Engineer: The binder covers a largely helical surface with an adjoining loop, where hydrophobic side chains lie among serines and charged residues. The target is a bacterial resolvase/invertase-type recombinase catalytic domain-containing protein, and the binder is a 90-residue minibinder.

Target sequence: MTIFSYYRTSELEAALDQDQLDAVLEPEMLAIQTYCLRQSWFMSETLKDTNCSWSLEFTKRAYGKRLLDLVQSGDVILCSKLERICSSSHEVIELVALLRSKSVRLHIVELGGDISNPELYVNFAQVSELFSSLEKRKSAERIKGVKQRQRQQGRYLGGSRPFGYMIHENGRLIENPMEQRVLRKIMDLKKQGKSLRAISGEVSTPVMPISFKTVQRLLQRHAEQLQ

Starting binder: SAEEFDYMDLDELADRFMEAHDDYGMDKYGLPAKEMKKNLKKAKKKLGKKKLKKVLRDGLKVAEAYAEAGDEGLAFFIVFFFALFIENNA

This is the structural model for those sequences.
């Protein structure tokens, strides 16, 4: 039985040297080490995908592919958080099915054990809660790439209009060109490394005041475009 | 609606589970329908009628709620892990 640990860092860590990278990963490494002690396991190998988007499928990652080539029947893959290894609930199903076919177990420290062990799921509400964050991130990506469900609804459903948009006479959301220019400026200033308060000061006008809290909310809403 | 499952007996719940299992194509994930029907019979013996009925009802209610909300990925996920539960208790 060989125990493999898997880690992933994003594009934001691309410039880090090995010592800096190890420091960023230290909390997850400690969690994995503590988990191994509780299981009386000796960790055999560590694999790290650096400069790796969370949305890249595990089987297409350099060390995801390598790990799948190395594992044998009875081996264990260990990861601190589900979101480090999978980008969607569908990918979780495909990976679990693949590993099950190889007789390889996947343990997720934040879940407390083997992800395919149903005894971890005392009730289905816990399952729903634990995996909903994956679908929220994947939902944002689907909105960018696939618009068909939105077209079937055909209408803005109510409430305050989102910043950057206006309501067409047919009830649909269309872009507001002025507010879209402001959004692009906010994102460009953030990419330059400006603070929320500096961005607020640069984009605000007397007729369109934009607080730093509004800047924060807009940046959070459009976070996928910055990453 | 998800509430309809509250009024079903075990045989109805098992049939609805097998419909969901077939709809999501579990065969390609190593959970073929023929074996799942056998697993349900074995799980009934191991867990008893009342416990299996509760498990099927609760799982189908959650999956249906996600499907009705348009979250087919989460509905699929629930049915998949539910199938693994049945297999482990067969």
């Amino acid at each position: 039985m060989t125990i493999f640990s898997y880690y992933r860092t994003s594009e934001l860590e691309a410039a880090l040297d090995q010592d800096q990278l190890d420091a960023v990963l230290e909390p997850e490494m400690l969690a994995i080490q503590t988990y191994c002690l509780r299981q009386s396991w000796f960790m055999s190998e560590t694999l790290k995908d650096t400069n790796c988007s969370w949305s890249l499928e595990f089987t297409k990652r350099a060390y995801g592919k390598r790990l799948l080539d190395l594992v044998q029947s009875g081996d264990v893959i260990l990861c601190s958080k589900l979101e480090r290894i999978c980008s969607s609930s569908h990918e979780v199903i495909e990976l679990v099915a693949l590993l099950r076919s190889k007789s390889v177990r996947l343990h997720i420290v934040e879940l407390g054990g083997d992800i395919s062990n149903p005894e971890l799921y005392v009730n289905f509400a816990q399952v729903s809660e634990l995996f909903s964050s994956l679908e929220k991130r994947k939902s944002a990506e689907r909105i960018k790439g696939v618009k068909q469900r939105q077209r079937q609804q055909g209408r803005y459903l109510g409430g305050s209009r989102p910043f950057g948009y206006m309501i067409h006479e047919n009830g649909r959301l269309i872009e507001n060109p002025m507010e879209q220019r402001v959004l692009r400026k906010i994102m460009d200033l953030k990419k330059q490394g400006k603070s929320l308060r500096a961005i607020s000061g640069e984009v605000s006008t007397p007729v369109m005041p934009i607080s730093f809290k509004t800047v924060q909310r807009l940046l959070q809403r459009h976070a996928e475009q910055l990453q | 609606s998800a509430e309809e499952f509250d009024y079903m007996d075990l045989d109805e719940l098992a049939d609805r589970f097998m419909e969901a299992h077939d709809d999501y194509g579990m065969d390609k994930y190593g959970l073929p329908a023929k074996e799942m029907k056998k697993n349900l019979k074995k799980a009934k013996k191991k867990l008893g009628k009342k416990k299996l009925k509760k498990v099927l009802r609760d799982g189908l209610k959650v999956a249906e709620a996600y499907a009705e909300a348009g979250d087919e990925g989460l509905a699929f996920f629930i049915v998949f892990f539910f199938a693994l539960f049945i297999e482990n208790n067969a």

Analyst: All structures and binding effects here are predictions from modelled interfaces, not measurements. Each mutant of the binder is compared with the reference, the best design so far.

Engineer: The first mutant has E3→D in helix 1, and L74→K and E87→M in helix 5. E3 has no steady contact, L74 rests on target E135, and E87 forms a salt bridge with target R100. Is this bad news for binding?

Analyst: Yes, the prediction is very bad news. No reliable pose emerges. Losing the salt bridge or the leucine's packing could be responsible, but the replacements cannot be separated.

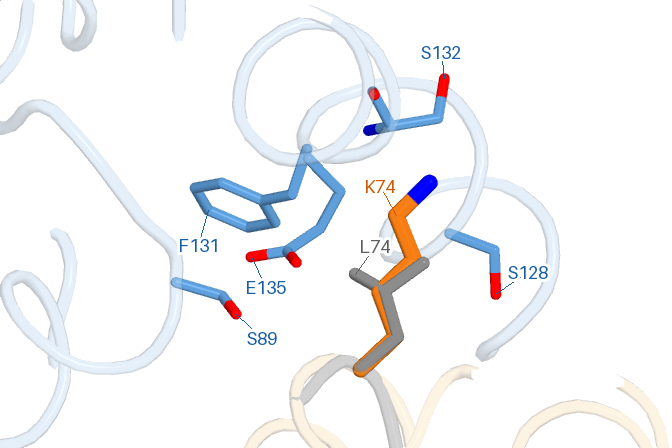
L74→K, overlaid on the earlier pose, with the old side chain gray, the new one orange, and target residues including F131, S132 and E135 blue. Each close-up shows one of several predicted models, with close polar atoms joined by dashes; the text follows the consensus of the predictions, so the two can differ.

Engineer: Loop residue G30 hydrogen-bonds through its backbone to target R100, V62 in helix 4 touches target F124, and F77 in helix 5 meets target S89, V92, I93, V127 and F131. Do G30→I, V62→M and F77→Y reduce affinity?

Analyst: Yes, predicted affinity seems to decrease. The binder cannot be placed with confidence. Isoleucine may strain the loop, or the tyrosine hydroxyl may suit that mostly nonpolar patch poorly.

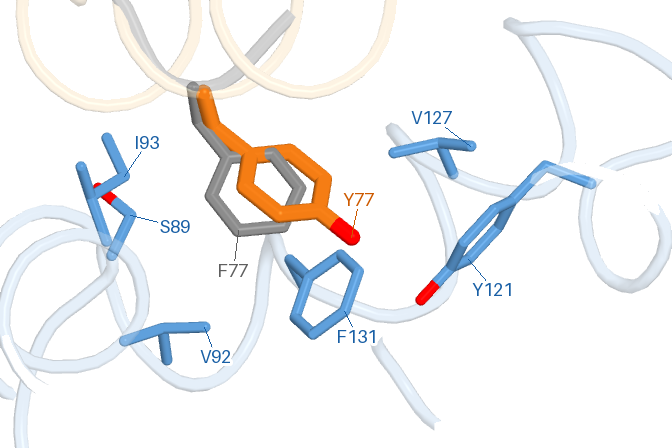
F77→Y, overlaid on the earlier pose, near target V92, I93, V127 and F131.

Engineer: F80 in helix 5 lies against target I93 and V96. Does binding get worse or better with F80→V?

Analyst: Far worse, most likely, according to the prediction. There is no dependable pose. Valine probably cannot reach across this hydrophobic surface as the ring does, and it favors helices less.

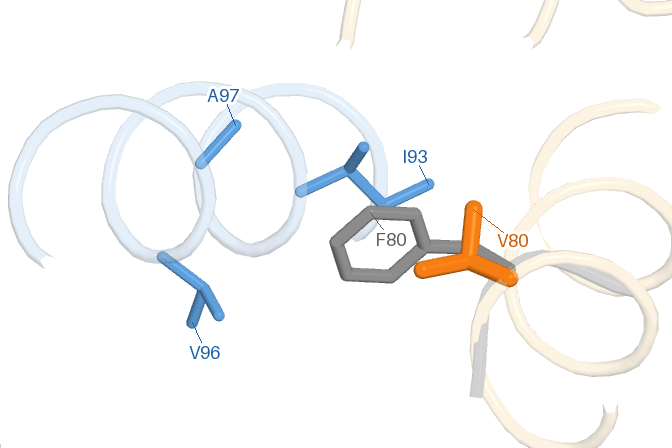
F80→V, overlaid on the earlier pose, beside target I93, V96 and A97.

Engineer: What would you anticipate from F77→I alone, replacing the ring that spans the target from S89 to F131?

Analyst: Essentially no change in predicted binding, so the starting design remains the reference. Isoleucine keeps target S89, I93 and F131 but loses V92 and V127, and binder G30 loses its hydrogen bond. An aromatic ring appears dispensable here.

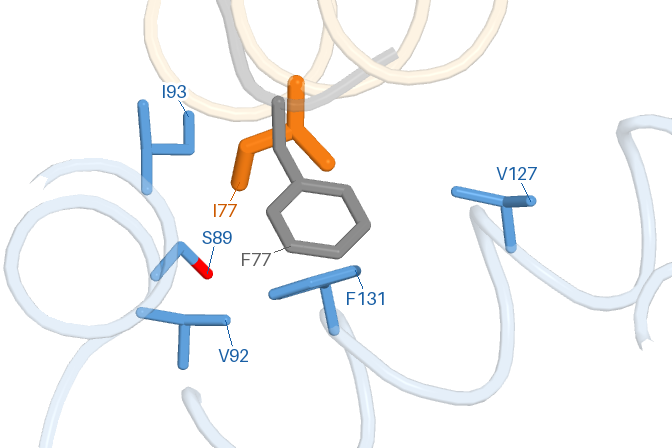
F77→I among target S89, V92, I93, V127 and F131.

Engineer: F81 in helix 5 touches target loop residues I115 and Y121. Is F81→Y bad news for binding?

Analyst: No, it is predicted to be good news, and this becomes the reference. The tyrosine only grazes target I115, P118 and F124, which hardly explains the gain. A shift in pose may help, bringing binder L74 against target S132 and binder L84 against target P118.

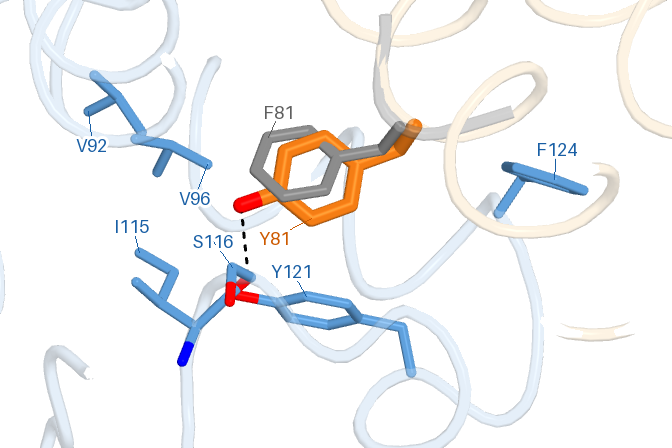
F81→Y near target I115, S116, Y121 and F124.

Engineer: Binder F77 now contacts target V92, I93, V127 and F131. Does F77→L reduce affinity?

Analyst: No, computed affinity seems to increase, and L77 is carried forward. The binder shifts, with leucine meeting target S89, V92, I93, L130 and F131. Its shape and helical preference may suit the site better than isoleucine's, although that mutant has a different reference.

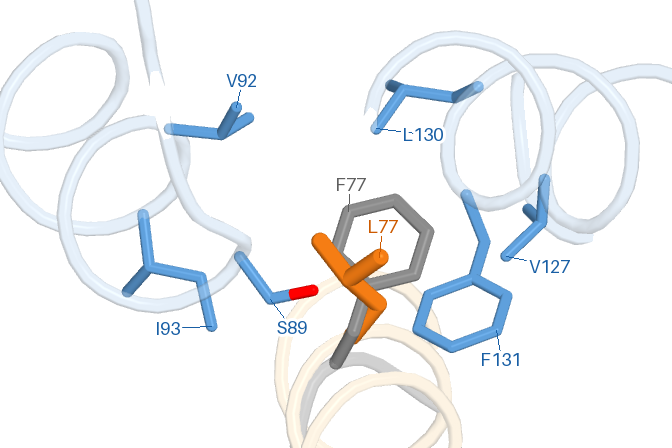
F77→L near target V92, I93, L130 and F131, with the old binder overlaid on the new pose.

Engineer: A65 in helix 4 has no steady contact, F76 in helix 5 touches target H90 and I93, and L77 occupies that hydrophobic patch. Is binding worse or better with A65→G, F76→D and L77→Q?

Analyst: The prediction is far worse. D76 keeps only target I93. Q77 hydrogen-bonds to target S89 but loses V92 and L130, while binder G73 loses its bond to that serine. Polar groups on a nonpolar surface may be costly, and glycine may loosen helix 4.

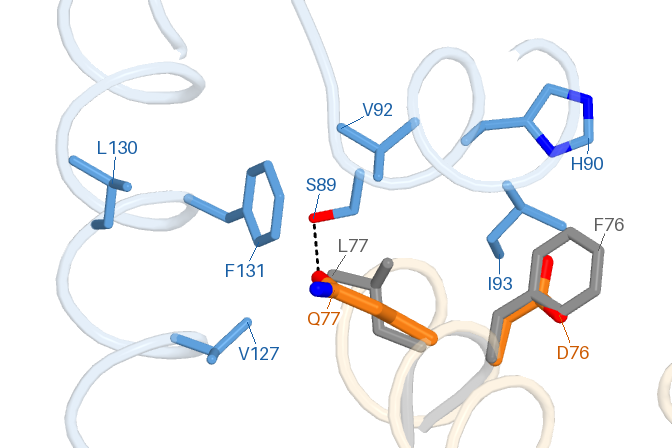
L77→Q and F76→D near target S89, H90, I93 and F131.

Engineer: What would you expect from E4→W, F80→Y and F85→S? E4 in helix 1 has no lasting contact, F80 covers target I93, V96 and A97, and F85 in helix 5 meets target E119, Y121 and V122.

Analyst: A decline in modelled binding. W4 makes no steady contact either. In a shifted pose, Y80 and S85 hydrogen-bond to the target backbone at A97 and E119, respectively. Those bonds may not repay the cost of burying a hydroxyl or removing a ring.

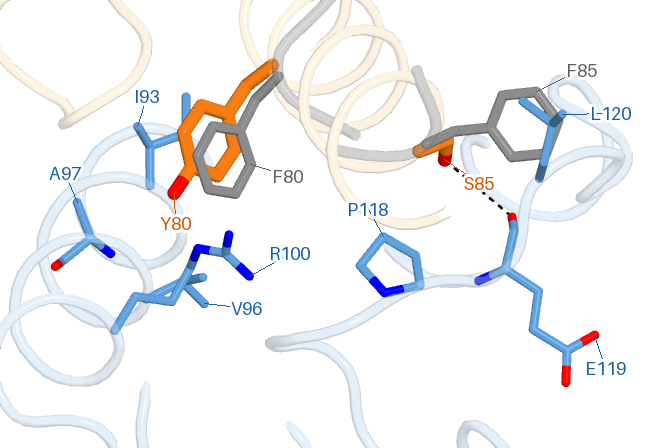
F80→Y and F85→S near target I93, A97, E119 and L120, with the old binder overlaid on the new pose.

Engineer: E68 in helix 4 has no steady contact, I78 in helix 5 brushes target Y121 and V127, and F80 still covers target I93, V96 and A97. Do E68→K, I78→V and F80→L reduce affinity?

Analyst: Yes, predicted affinity seems to fall sharply. No trustworthy pose results. Shrinking two hydrophobic side chains may leave gaps, consistent with F80→V, though the charge reversal could also matter.

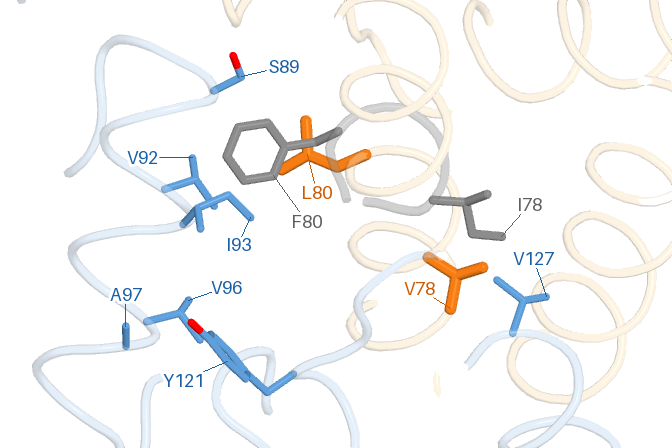
F80→L and I78→V near target I93, V96, Y121 and V127.

Engineer: F76 rests on target H90 and I93, while N88 in helix 5 touches target P118 and hydrogen-bonds to E119. Does binding get worse or better with F76→E and N88→S?

Analyst: Better, most likely, by the prediction, and both join the reference. With the pose shifted, E76 hydrogen-bonds to target H90 and still touches I93, while S88 only skims target P118. Glutamate's length may let it combine packing with a polar bond, but neither replacement is isolated.

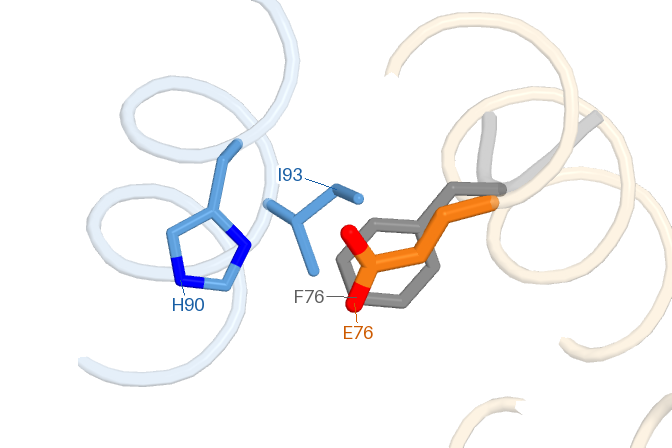
F76→E beside target H90 and I93.

Engineer: F85 now leans on target P118. What would you anticipate from F85→Y?

Analyst: Essentially no change in computed binding, so the reference stands. The pose moves and tyrosine meets target Y121 instead, perhaps trading one loop contact for a comparable one.

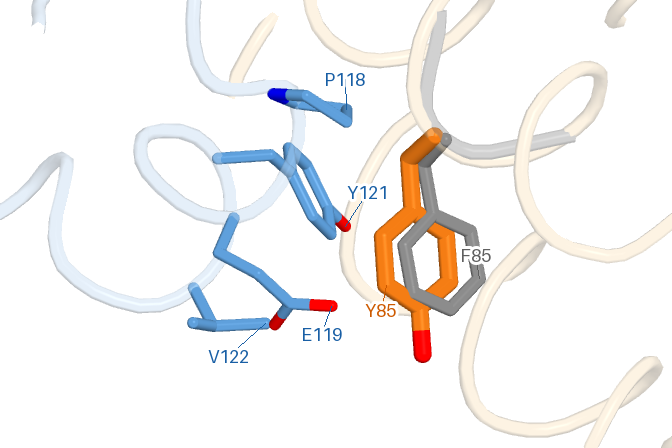
F85→Y near target P118, E119, Y121 and V122, with the old binder overlaid on the new pose.

Engineer: Y66 in helix 4 lies against target S128 and hydrogen-bonds to it. Is Y66→E bad news for binding?

Analyst: No, the prediction is neither good nor bad, and the reference keeps Y66. Glutamate preserves the hydrogen bond, suggesting that the ring adds little.

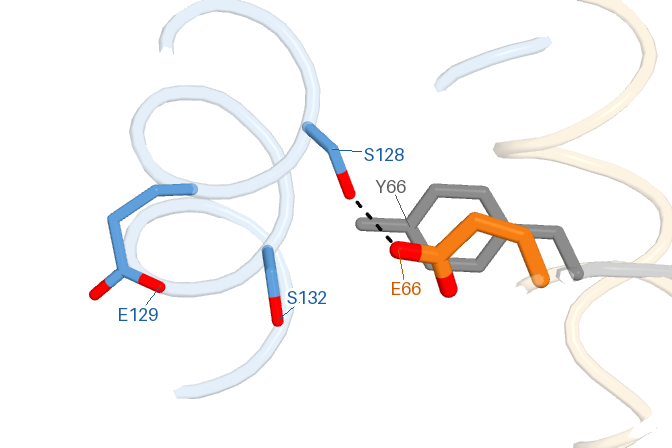
Y66→E beside target S128, E129 and S132.

Engineer: Now Y66→E and F85→Y come with F82→M in helix 5. The old residues touch target S128, P118 and F124, respectively. Does the combination reduce affinity?

Analyst: No, predicted affinity seems to increase, and all three enter the reference. E66 keeps its bond, M82 stays on target F124, and Y85 spreads over target P118, E119 and V122. The shifted pose also lets binder N89 hydrogen-bond to target E119. Since the other two replacements are neutral separately, methionine's flexibility may help, or the gain may need the combination.

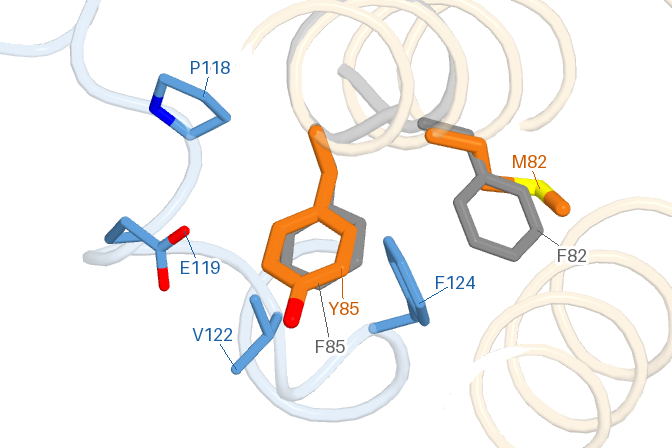
F85→Y and F82→M near target P118, E119, V122 and F124, with the old binder overlaid on the new pose.

Engineer: L77 contacts target S89, V92, I93 and F131, and F80 contacts target I93 and V96. Is binding worse or better with L77→P and F80→N?

Analyst: It is expected to be far worse. P77 retains only target S89 and F131, and N80 only target I93. Proline probably distorts helix 5, while asparagine is a small, polar substitute for a hydrophobic ring.

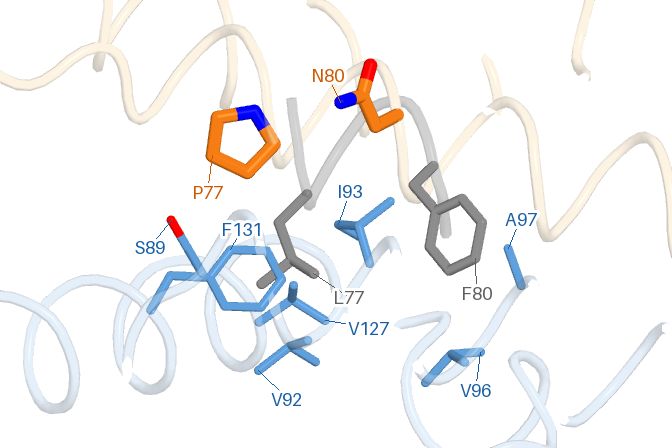
L77→P and F80→N near target S89, V92, I93, V96 and F131.

Engineer: L74 touches target F131, S132 and E135. Y81 now hydrogen-bonds to the backbone of target I115 and meets Y121, V127 and F131. What would you anticipate from L74→I and Y81→L?

Analyst: A decline in predicted binding. I74 touches target S128 and S132, and L81 keeps only target Y121. Leucine cannot make the hydroxyl's bond, and both positions lose target F131, so either replacement could contribute.

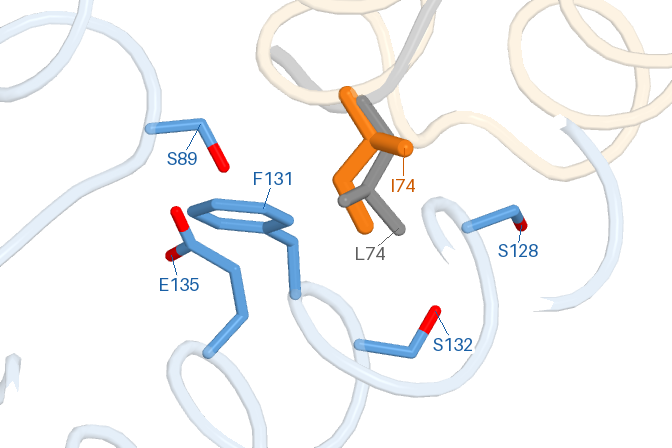
L74→I near target S128, F131, S132 and E135.

Engineer: Which design ranks best overall?

Analyst: The one carrying Y66→E, F76→E, F77→L, F81→Y, F82→M, F85→Y and N88→S. It is predicted to bind far better than the start, with a confidently modelled interface.

Final binder: SAEEFDYMDLDELADRFMEAHDDYGMDKYGLPAKEMKKNLKKAKKKLGKKKLKKVLRDGLKVAEAEAEAGDEGLAELIVFYMALYIESNA

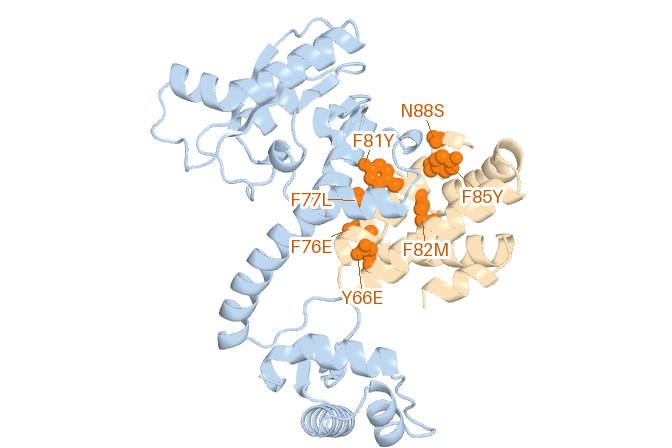
The whole final complex, with the target pale blue, the binder pale orange, and side chains that differ from the start as orange spheres.

Engineer: What does this target want from a binder?

Analyst: The predictions favor a hydrophobic face on helix 5. It has leucine at 77 against target V92, I93 and F131, phenylalanine at 80 over target I93 and V96, and tyrosine at 81, able both to pack and to bond to the target loop. Binder L74, I78, M82 and Y85 extend that face, though their separate contributions are less certain.

Around it, the favored design has polar partners: binder E66, E76, E87 and N89 meet target S128, H90, R100 and E119, respectively. The clearest thing to avoid is shrinking binder F80. With less certainty, because the replacements come in groups, the predictions also disfavor polar residues or proline at binder position 77, and losing the rings at 81 and 85.